# Reshaping a nanobody's loops against AF_1994

The starting design was a 120-residue nanobody with no dependable predicted position on its target, the uncharacterized protein AF_1994 from Archaeoglobus fulgidus. No experiments stand behind the structures or binding outcomes described here; all are predictions.

Target sequence: SVTVGHTTVYYTNVPDAKAEVLAGYLQEEFGFTSDTDILLSMSGNEYEVRIPSSYSSPSEVEESFKVYFALLASRVSEEVFFGSPVKLVLVTHQNDELFAVKNQYSFEKAGRVFVYFKGVDREQAFNLANYLESLVGENYDWDVIFEQSEGVYHVVPFVGINDASELTPEMENSYQSMATELEDVLGGDVVVHLVNFEGYEVAAFEG

Starting nanobody: QGQLVESGGGLVQPGGSLRLSCADAGSIFSSYYMAWYRQAPGKERELVARITSGDSTNYADFVKGRFTISRDNAKSTLYLQMNSLKPEDTAMYYCARVRYSGSSFGYDYWGQGTRVTVSA

A model of the two together, with the target as the first chain:
Amino acid sequence: SVTVGHTTVYYTNVPDAKAEVLAGYLQEEFGFTSDTDILLSMSGNEYEVRIPSSYSSPSEVEESFKVYFALLASRVSEEVFFGSPVKLVLVTHQNDELFAVKNQYSFEKAGRVFVYFKGVDREQAFNLANYLESLVGENYDWDVIFEQSEGVYHVVPFVGINDASELTPEMENSYQSMATELEDVLGGDVVVHLVNFEGYEVAAFEG
Amino acid sequence: QGQLVESGGGLVQPGGSLRLSCADAGSIFSSYYMAWYRQAPGKERELVARITSGDSTNYADFVKGRFTISRDNAKSTLYLQMNSLKPEDTAMYYCARVRYSGSSFGYDYWGQGTRVTVSA
């Protein structure tokens, strides 16, 4: 095993160095203040990371946490395992499975703006991350999905509102301006899709 | 720049009022709630109130209509208006950025805190 702070990783079929990077990454991400045991294994080409929680049953896990956890799988894949397939498993303290996800995206960042991308190149994802960081500053976390479909760039920022009734005219104007400006940044047609923390779309803006 | 700074705490008599402020409360683009938490000596930190980018609010049961969370986007400032204060409200009060609902598991950013003391 290897320990960083309060995070101990018990591992099989994984190099010591990668287990240590994982321990550090999860300690920083979760900020555990109590000793926490992570199980790491590799089967075939997929890493499995089992992360304990205080939840007792699957129904206790909020949808917003499941969305977060799914995005975390992509970050762990890229930041710890160099893009290798990753399965994250949320478990009880008895190691009973509550919820599992696999990485679905590549990952780029600027400051604390996190861009999860698929079907676009890394340079475009980096340009998107830098543009968004210019709007919010380096110390604000922002999760954004970035994809291309049928010649259109889809930029999907997660926003801190629950539904469309919470949109203000100021927000609408700001996101419309963003959609328009992103057509220059990305070099093509853009739609910006605002999603709530549960992953449901609350508005869309065409560039 | 992203640094949370609380103010407005102090000593007050039961039944009194205070207004707490938190500077640098975020952006309309932010994917976070803003929240107030409190921690009494020897107790765990607990949620008091939270507010979304769209001004939707939630309160802990113990608030019972006595506190109001609000924000001023032009000033990038979060507020907690506390009325009808009781001795059990004595605590350090912290503002926080909250990444997702229902859990402290989300690794929220915390301010330094401002002390509220309610004593006879």

Residues are numbered sequentially along each chain, not by an antibody scheme. Each round introduced mutations into the incumbent, the best design so far.

## The binder's CDR1 and CDR3 loops

Round 1 evaluated I28T in CDR1 with S101P in CDR3, and the predicted effect on binding was neutral. A smaller, polar side chain in one loop and a stiffer backbone in the other left the nanobody as poorly placed as before. Neither mutation was kept.

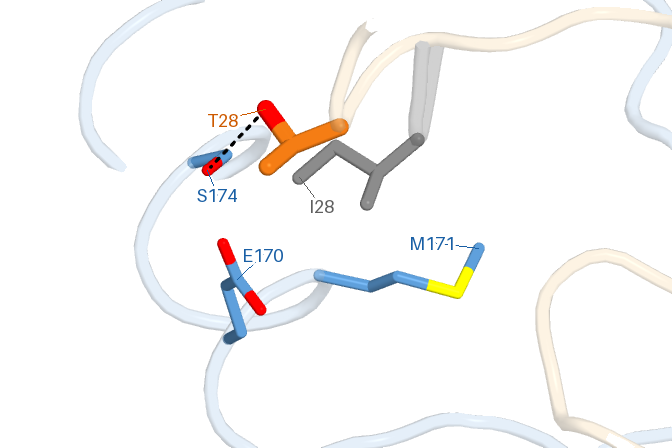
I28T near target E170, M171 and S174, with the old side chain gray, the new one orange and target residues blue, as in all close-ups. Dashes in these pictures mark polar contacts in a single prediction; the text follows the consensus of the predictions, so the two can differ.

In round 2, the Y32F form was predicted to grip the target just as poorly as the start. Removing this CDR1 hydroxyl produced no settled pose, so there were no contacts to interpret, and tyrosine stayed.

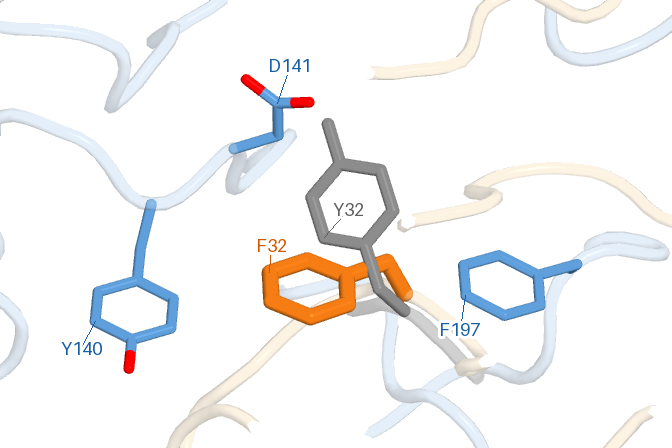
Y32F near target Y140, D141 and F197.

In round 3, the model said G102K greatly strengthened the interface. The nanobody now took a definite position, with the new CDR3 lysine lying against target helix residues F65 and Y68. Lysine's long hydrocarbon stem can cover aromatic rings, and replacing glycine also restricts a loop's motion; either might have helped. This design became the incumbent.

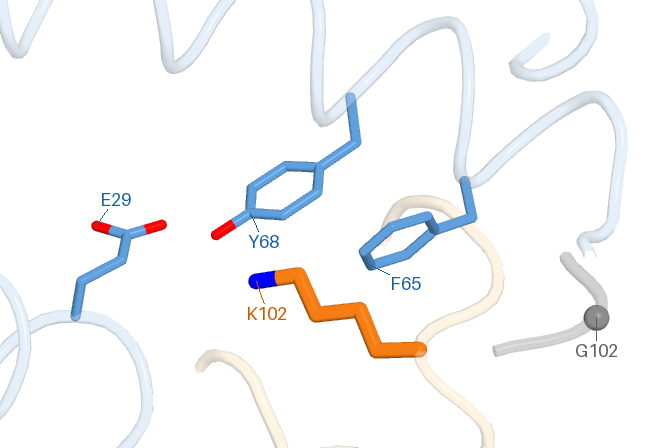
G102K with target E29, F65 and Y68, the old binder laid onto the new pose.

## Around target D143, E166 and S174

Introduced together in round 4, Y33R, R99V and S104F severely impaired predicted binding. Binder Y33 had rested on target G160 and F197 and hydrogen-bonded to N162. Binder R99 had lain against target D141 and F197 and formed a salt bridge with D143, while binder S104 had bonded to target S54 and touched Y55. Valine cannot pair with a charge, nor can phenylalanine replace a hydroxyl, but no single cause was isolated. The variant lacked a reliable pose and was dropped.

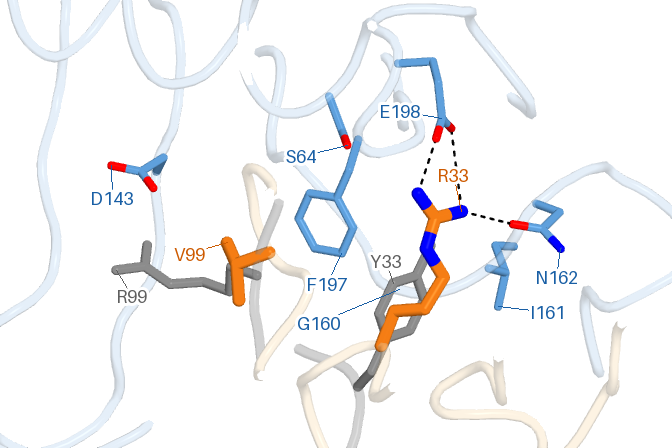
Y33R and R99V among target residues including D143, G160, N162 and F197.

In round 5, the I28T, T52S and K102G form performed far worse than the incumbent in the model, and was discarded with no clear pose. Binder I28 had contacted target E170 and S174, and binder T52 in CDR2 had both packed against and hydrogen-bonded to target E166. All three mutations trimmed contacting side chains, including the lysine that had first settled the complex.

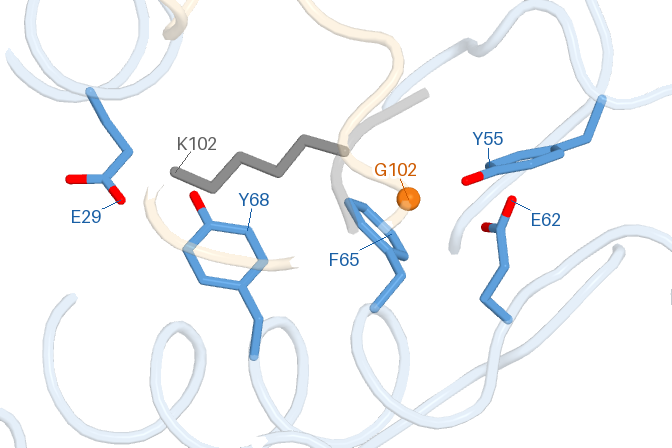
K102G with target E29, Y55, E62, F65 and Y68.

Round 6 assessed I28T, K102G and Y107T, and the computed call was probably unfavorable, so the incumbent stayed. A pose survived: binder T28 touched target E170 and hydrogen-bonded to S174, and the binder's G102 backbone bonded to target Y55. Binder position 107 had no steady contact before or after. Elsewhere, binder Q1 gained target N139 and Y140, but binder R99 and Y100 left target F197, and Y100 lost its bond to target D143. That loosening of CDR3 may have outweighed the gains.

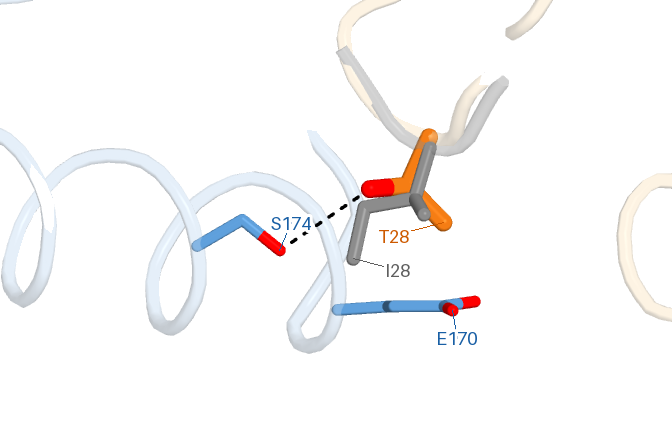
I28T beside target E170 and S174.

## The hydrophobic patches at target W142 and F65

In round 7, the I28T, F29W and K102G form was predicted to hold the target more tightly, and became the incumbent. Binder W29 occupied the same largely hydrophobic pocket as F29, formed by target L135, V136, W142, S174, Y175 and M178, and kept the backbone bond to Y175. Binder T28 only grazed target E170, and binder G102 had no lasting partner. Since the other two mutations had appeared in both preceding losers, the larger ring plausibly helped, though it was never tested alone. The lysine was evidently dispensable here.

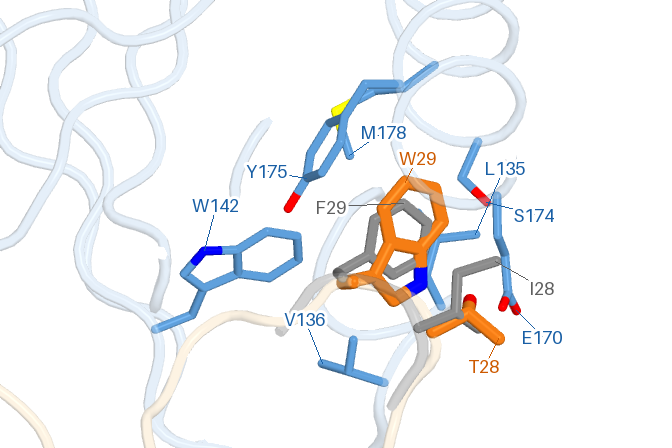
F29W and I28T with target L135, V136, W142, E170, S174, Y175 and M178.

In round 8, the model indicated that W29F with S30T weakened the interface. Binder F29 kept the pocket contacts, but its backbone bond switched from target Y175 to Y140. Binder T30 preserved serine's contacts with target G160 and M171 and added bonds to Y175. In CDR2, a bond to target E166 passed from binder S56 to the G54 backbone. These exchanges did not clearly explain the decline, and the pair was rejected.

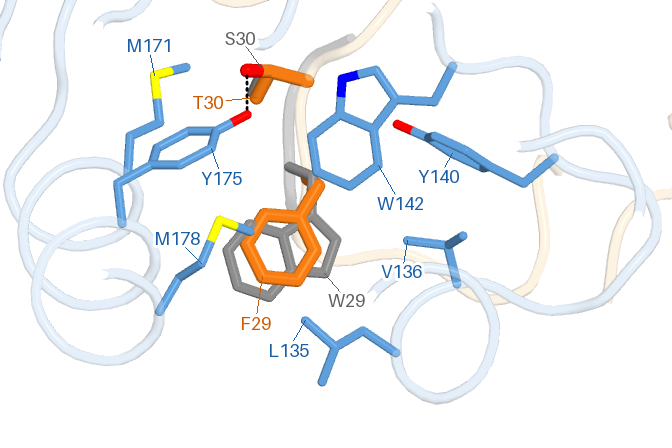
W29F and S30T with target residues including Y140, W142, M171 and Y175.

When introduced in round 9, W29F and F105Y had about no effect on predicted binding. Binder F29 reproduced tryptophan's contacts, and binder Y105 lay against target F30 and F65 as phenylalanine had. Both sites seemed to accept a related aromatic ring, although opposing effects could have cancelled. The incumbent was retained.

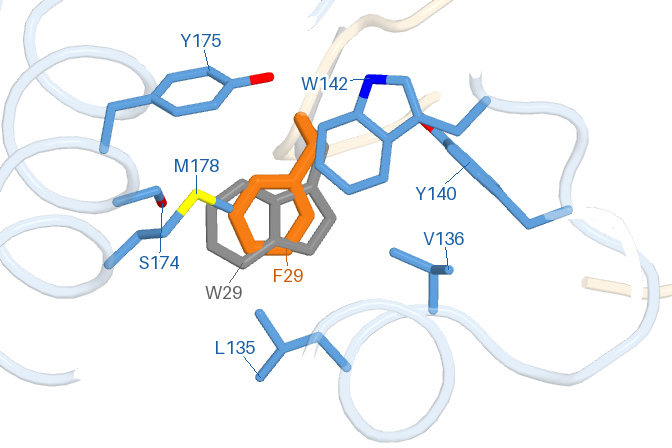
W29F with target L135, V136, Y140, W142, S174, Y175 and M178.

In round 10, the W29F and Y33W form fared far worse than the incumbent in the prediction. It could no longer be placed reliably and was set aside. Because F29 had just been tolerated, suspicion fell on binder position 33. Tryptophan is bulkier than tyrosine and lacks its hydroxyl, so it may have been unable to fit against target G160 and F197 while bonding to N162.

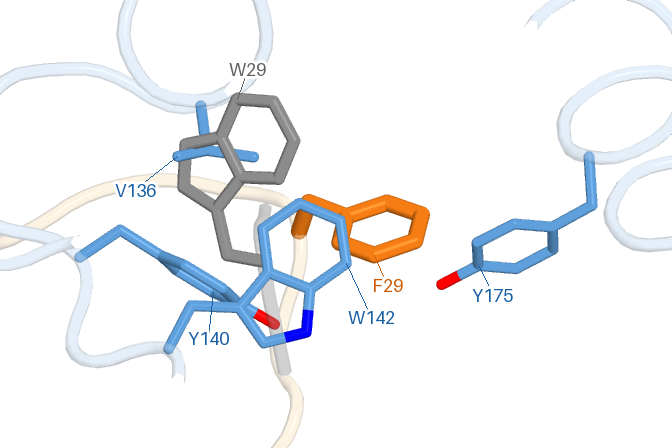
W29F with target V136, Y140, W142 and Y175, the old binder laid onto the new pose.

Round 11 tested W29F with F105I, and the predicted verdict was strongly unfavorable. The defined pose disappeared, and the incumbent stood. This variant differed from that of round 9 only in having isoleucine instead of tyrosine at binder position 105. The comparison suggested that target F30 and F65 needed a flat ring against them, for which a shorter, branched hydrophobic group was a poor substitute.

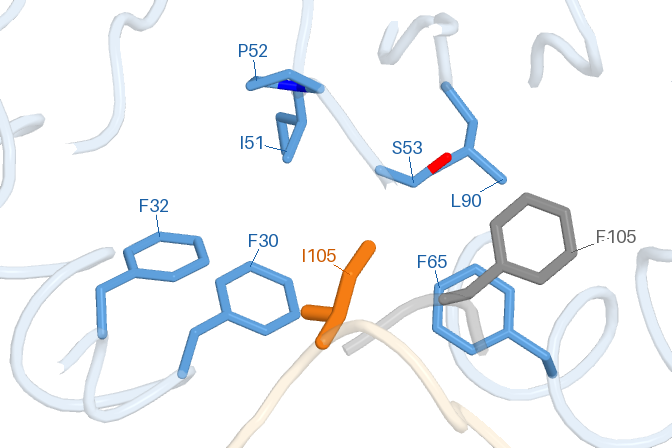
F105I with target residues including F30, F32, F65 and L90, the old binder laid onto the new pose.

## CDR3 beside target S64 and F197

In round 12, the S53H, R99M and Y100N form was expected to grip far less tightly, and was dropped without a dependable pose. Binder S53 had shared a backbone bond with target G160. Binder Y100 had nestled among target S64, Y68, D143, F158 and F197, hydrogen-bonding to D143. Asparagine offers much less surface, and methionine cannot reproduce the binder's R99 salt bridge to that same aspartate. Losing both partners of target D143 was a plausible cause, though the histidine could also have contributed.

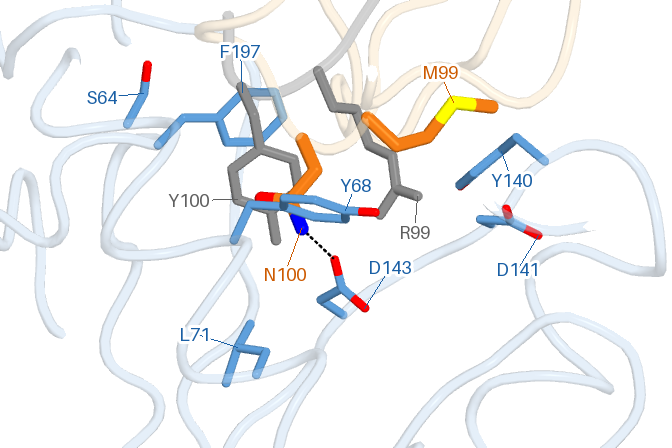
Y100N and R99M with target residues including S64, Y68, D141, D143 and F197.

In round 13, the model said W29F, S101P and Y107T strengthened the interface, and all three were carried forward. Binder P101 kept the backbone bond to target S64 and added packing against F197. Binder F29 held its pocket, and T107 touched target Y68 as tyrosine had. Binder Y100 also reached target V67, while binder T28 and S30 gained bonds to target S174 and Y140, respectively. Proline may have braced CDR3 in a useful shape, although it had not rescued the design in round 1 and was not isolated here.

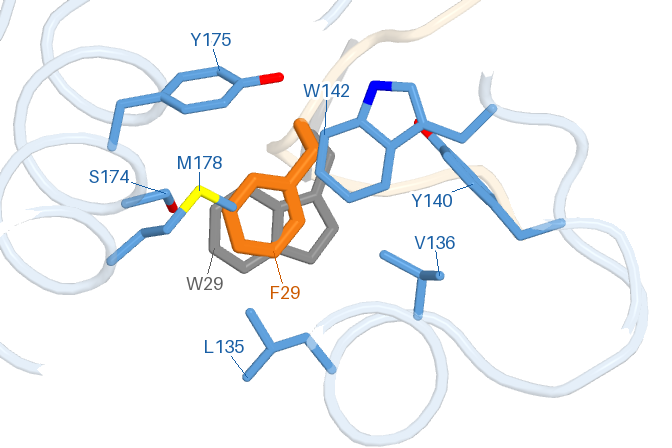
W29F among target L135, V136, Y140, W142, S174, Y175 and M178.

## The target loops at Y55 and Y140, and the surface between

Introduced in round 14, S27D, P101S and S104R impaired modelled binding and were not kept. Binder S104 had only brushed target S54 and Y55; arginine packed against both, bonded to S54 and formed a salt bridge with target E60. Binder D27 replaced packing on target Y140 with a hydrogen bond. However, binder S101 lacked proline's contact with target F197, and binder T28 lost target E170 and S174. The new salt bridge apparently could not offset the other changes.

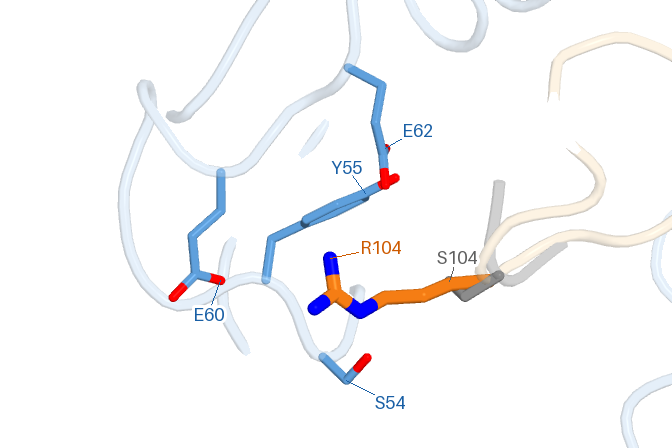
S104R with target S54, Y55, E60 and E62.

In round 15, the P101S, S103L and S104R form was computed to perform far worse than the incumbent, which remained. No trustworthy pose emerged. Binder S103 had only skimmed target Y55 and E62, so its lost contacts explained little. A bulky leucine beside a glutamate, in a loop deprived of its proline, may have been hard to accommodate.

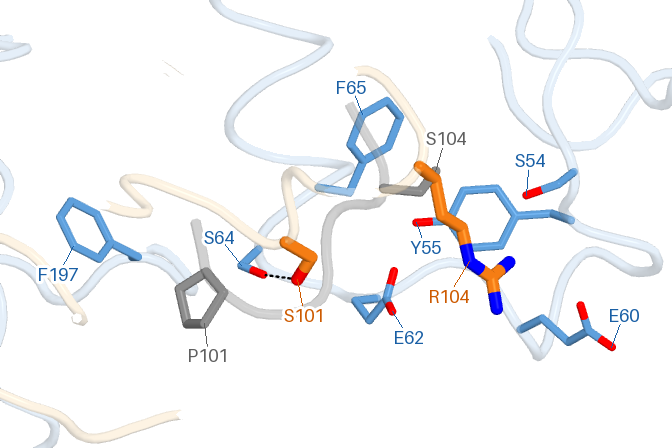
P101S and S104R with target residues including S54, Y55, E60, S64 and F197.

Round 16 evaluated T28P with P101A, and the prediction was unfavorable. Binder P28 touched target E170 and S174 without threonine's hydrogen bond. Binder A101 kept the backbone bond to target S64 but not the contact with F197. Binder Y100 also lost target L71, and binder F105 lost target F30 and F32. This wider slippage fitted the idea that binder P101 supported its aromatic neighbors. The incumbent was unchanged.

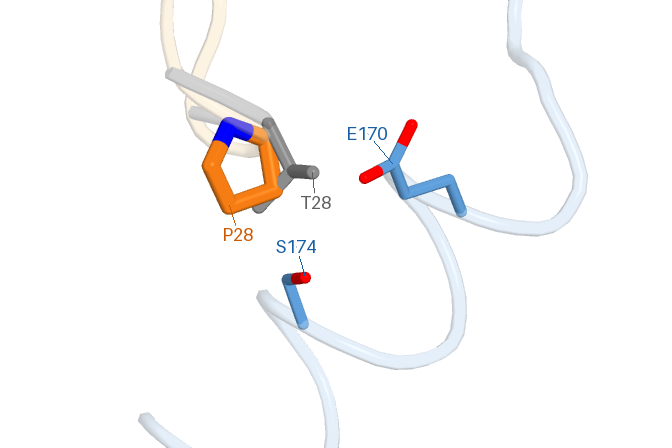
T28P beside target E170 and S174.

In round 17, the form carrying S27D, T28P, G102S, S103G and S104R was predicted to grip more tightly, and became the incumbent. Marginal CDR3 contacts turned into definite ones. Binder S102 hydrogen-bonded to target Y55 and E62 and rested on F65, while the binder's G103 backbone bonded to target E62. Binder R104 again engaged target S54, Y55 and E60. In CDR1, D27 bonded to target Y140 and P28 packed against it, while binder Y32 gained bonds to target D141.

Three of these mutations had appeared in losing variants that also removed binder P101. Keeping that proline may have let them contribute, but the new serine and glycine could equally have mattered.

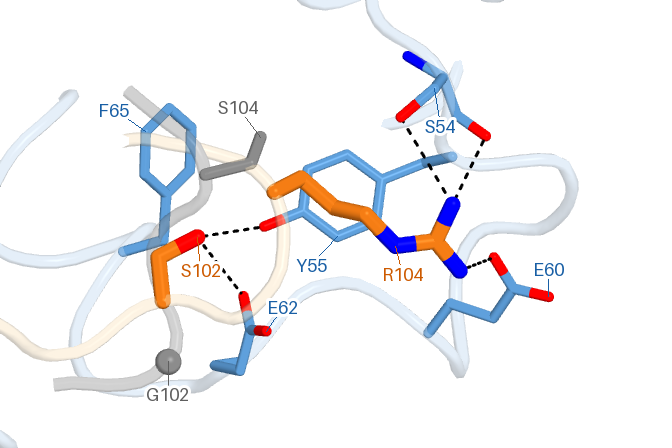
S104R and G102S with target S54, Y55, E60, E62 and F65.

In round 18, the model said F29V with Y100W greatly weakened the interface. Valine was probably too short to fill binder F29's pocket at target W142. Tryptophan may have crowded binder Y100's site beside target V67, Y68 and L71, and it lacked the hydroxyl suited to target D143. Either could explain why the pose became uncertain, and neither was kept.

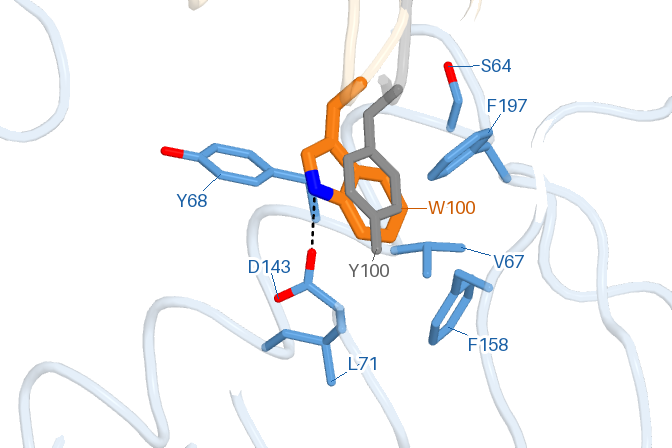
Y100W with target S64, V67, Y68, L71, D143, F158 and F197.

## The whole interface

The best design came from round 17, with a confidently modelled interface and far better predicted binding than the start. It carried S27D, I28P, S101P, G102S, S103G, S104R and Y107T.

Final nanobody: QGQLVESGGGLVQPGGSLRLSCADAGDPFSSYYMAWYRQAPGKERELVARITSGDSTNYADFVKGRFTISRDNAKSTLYLQMNSLKPEDTAMYYCARVRYPSGRFGTDYWGQGTRVTVSA

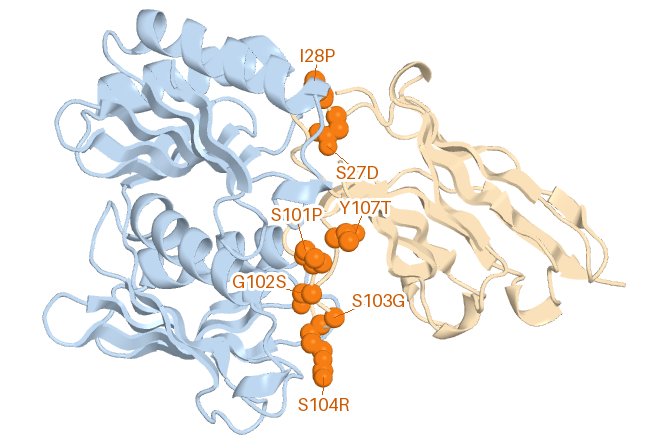
The final complex, with the target pale blue, the binder pale orange and side chains that differ from the start as orange spheres.

The predictions favored a binder built on aromatic anchors: phenylalanine or tryptophan at 29 for the target's W142 pocket, and phenylalanine or tyrosine at 105 against target F30 and F65. They also favored keeping binder Y33, R99 and Y100, which combined packing around target F197 with polar bonds to target N162 or D143, although these were only ever mutated in combinations.

Around that core, the preferred binder had proline at 101, small residues at 102 and 103 able to bond to target E62, and arginine at 104 facing target E60. Its CDR1 gathered around target Y140, and its T52 and S56 hydroxyls suited target E166.

The predictions argued against combinations that stripped the ring from binder position 29 or 105, put tryptophan at 33 or 100, neutralized R99, replaced P101 or placed leucine at 103. Added contacts at the edges of the site were favored only when that core stayed in place.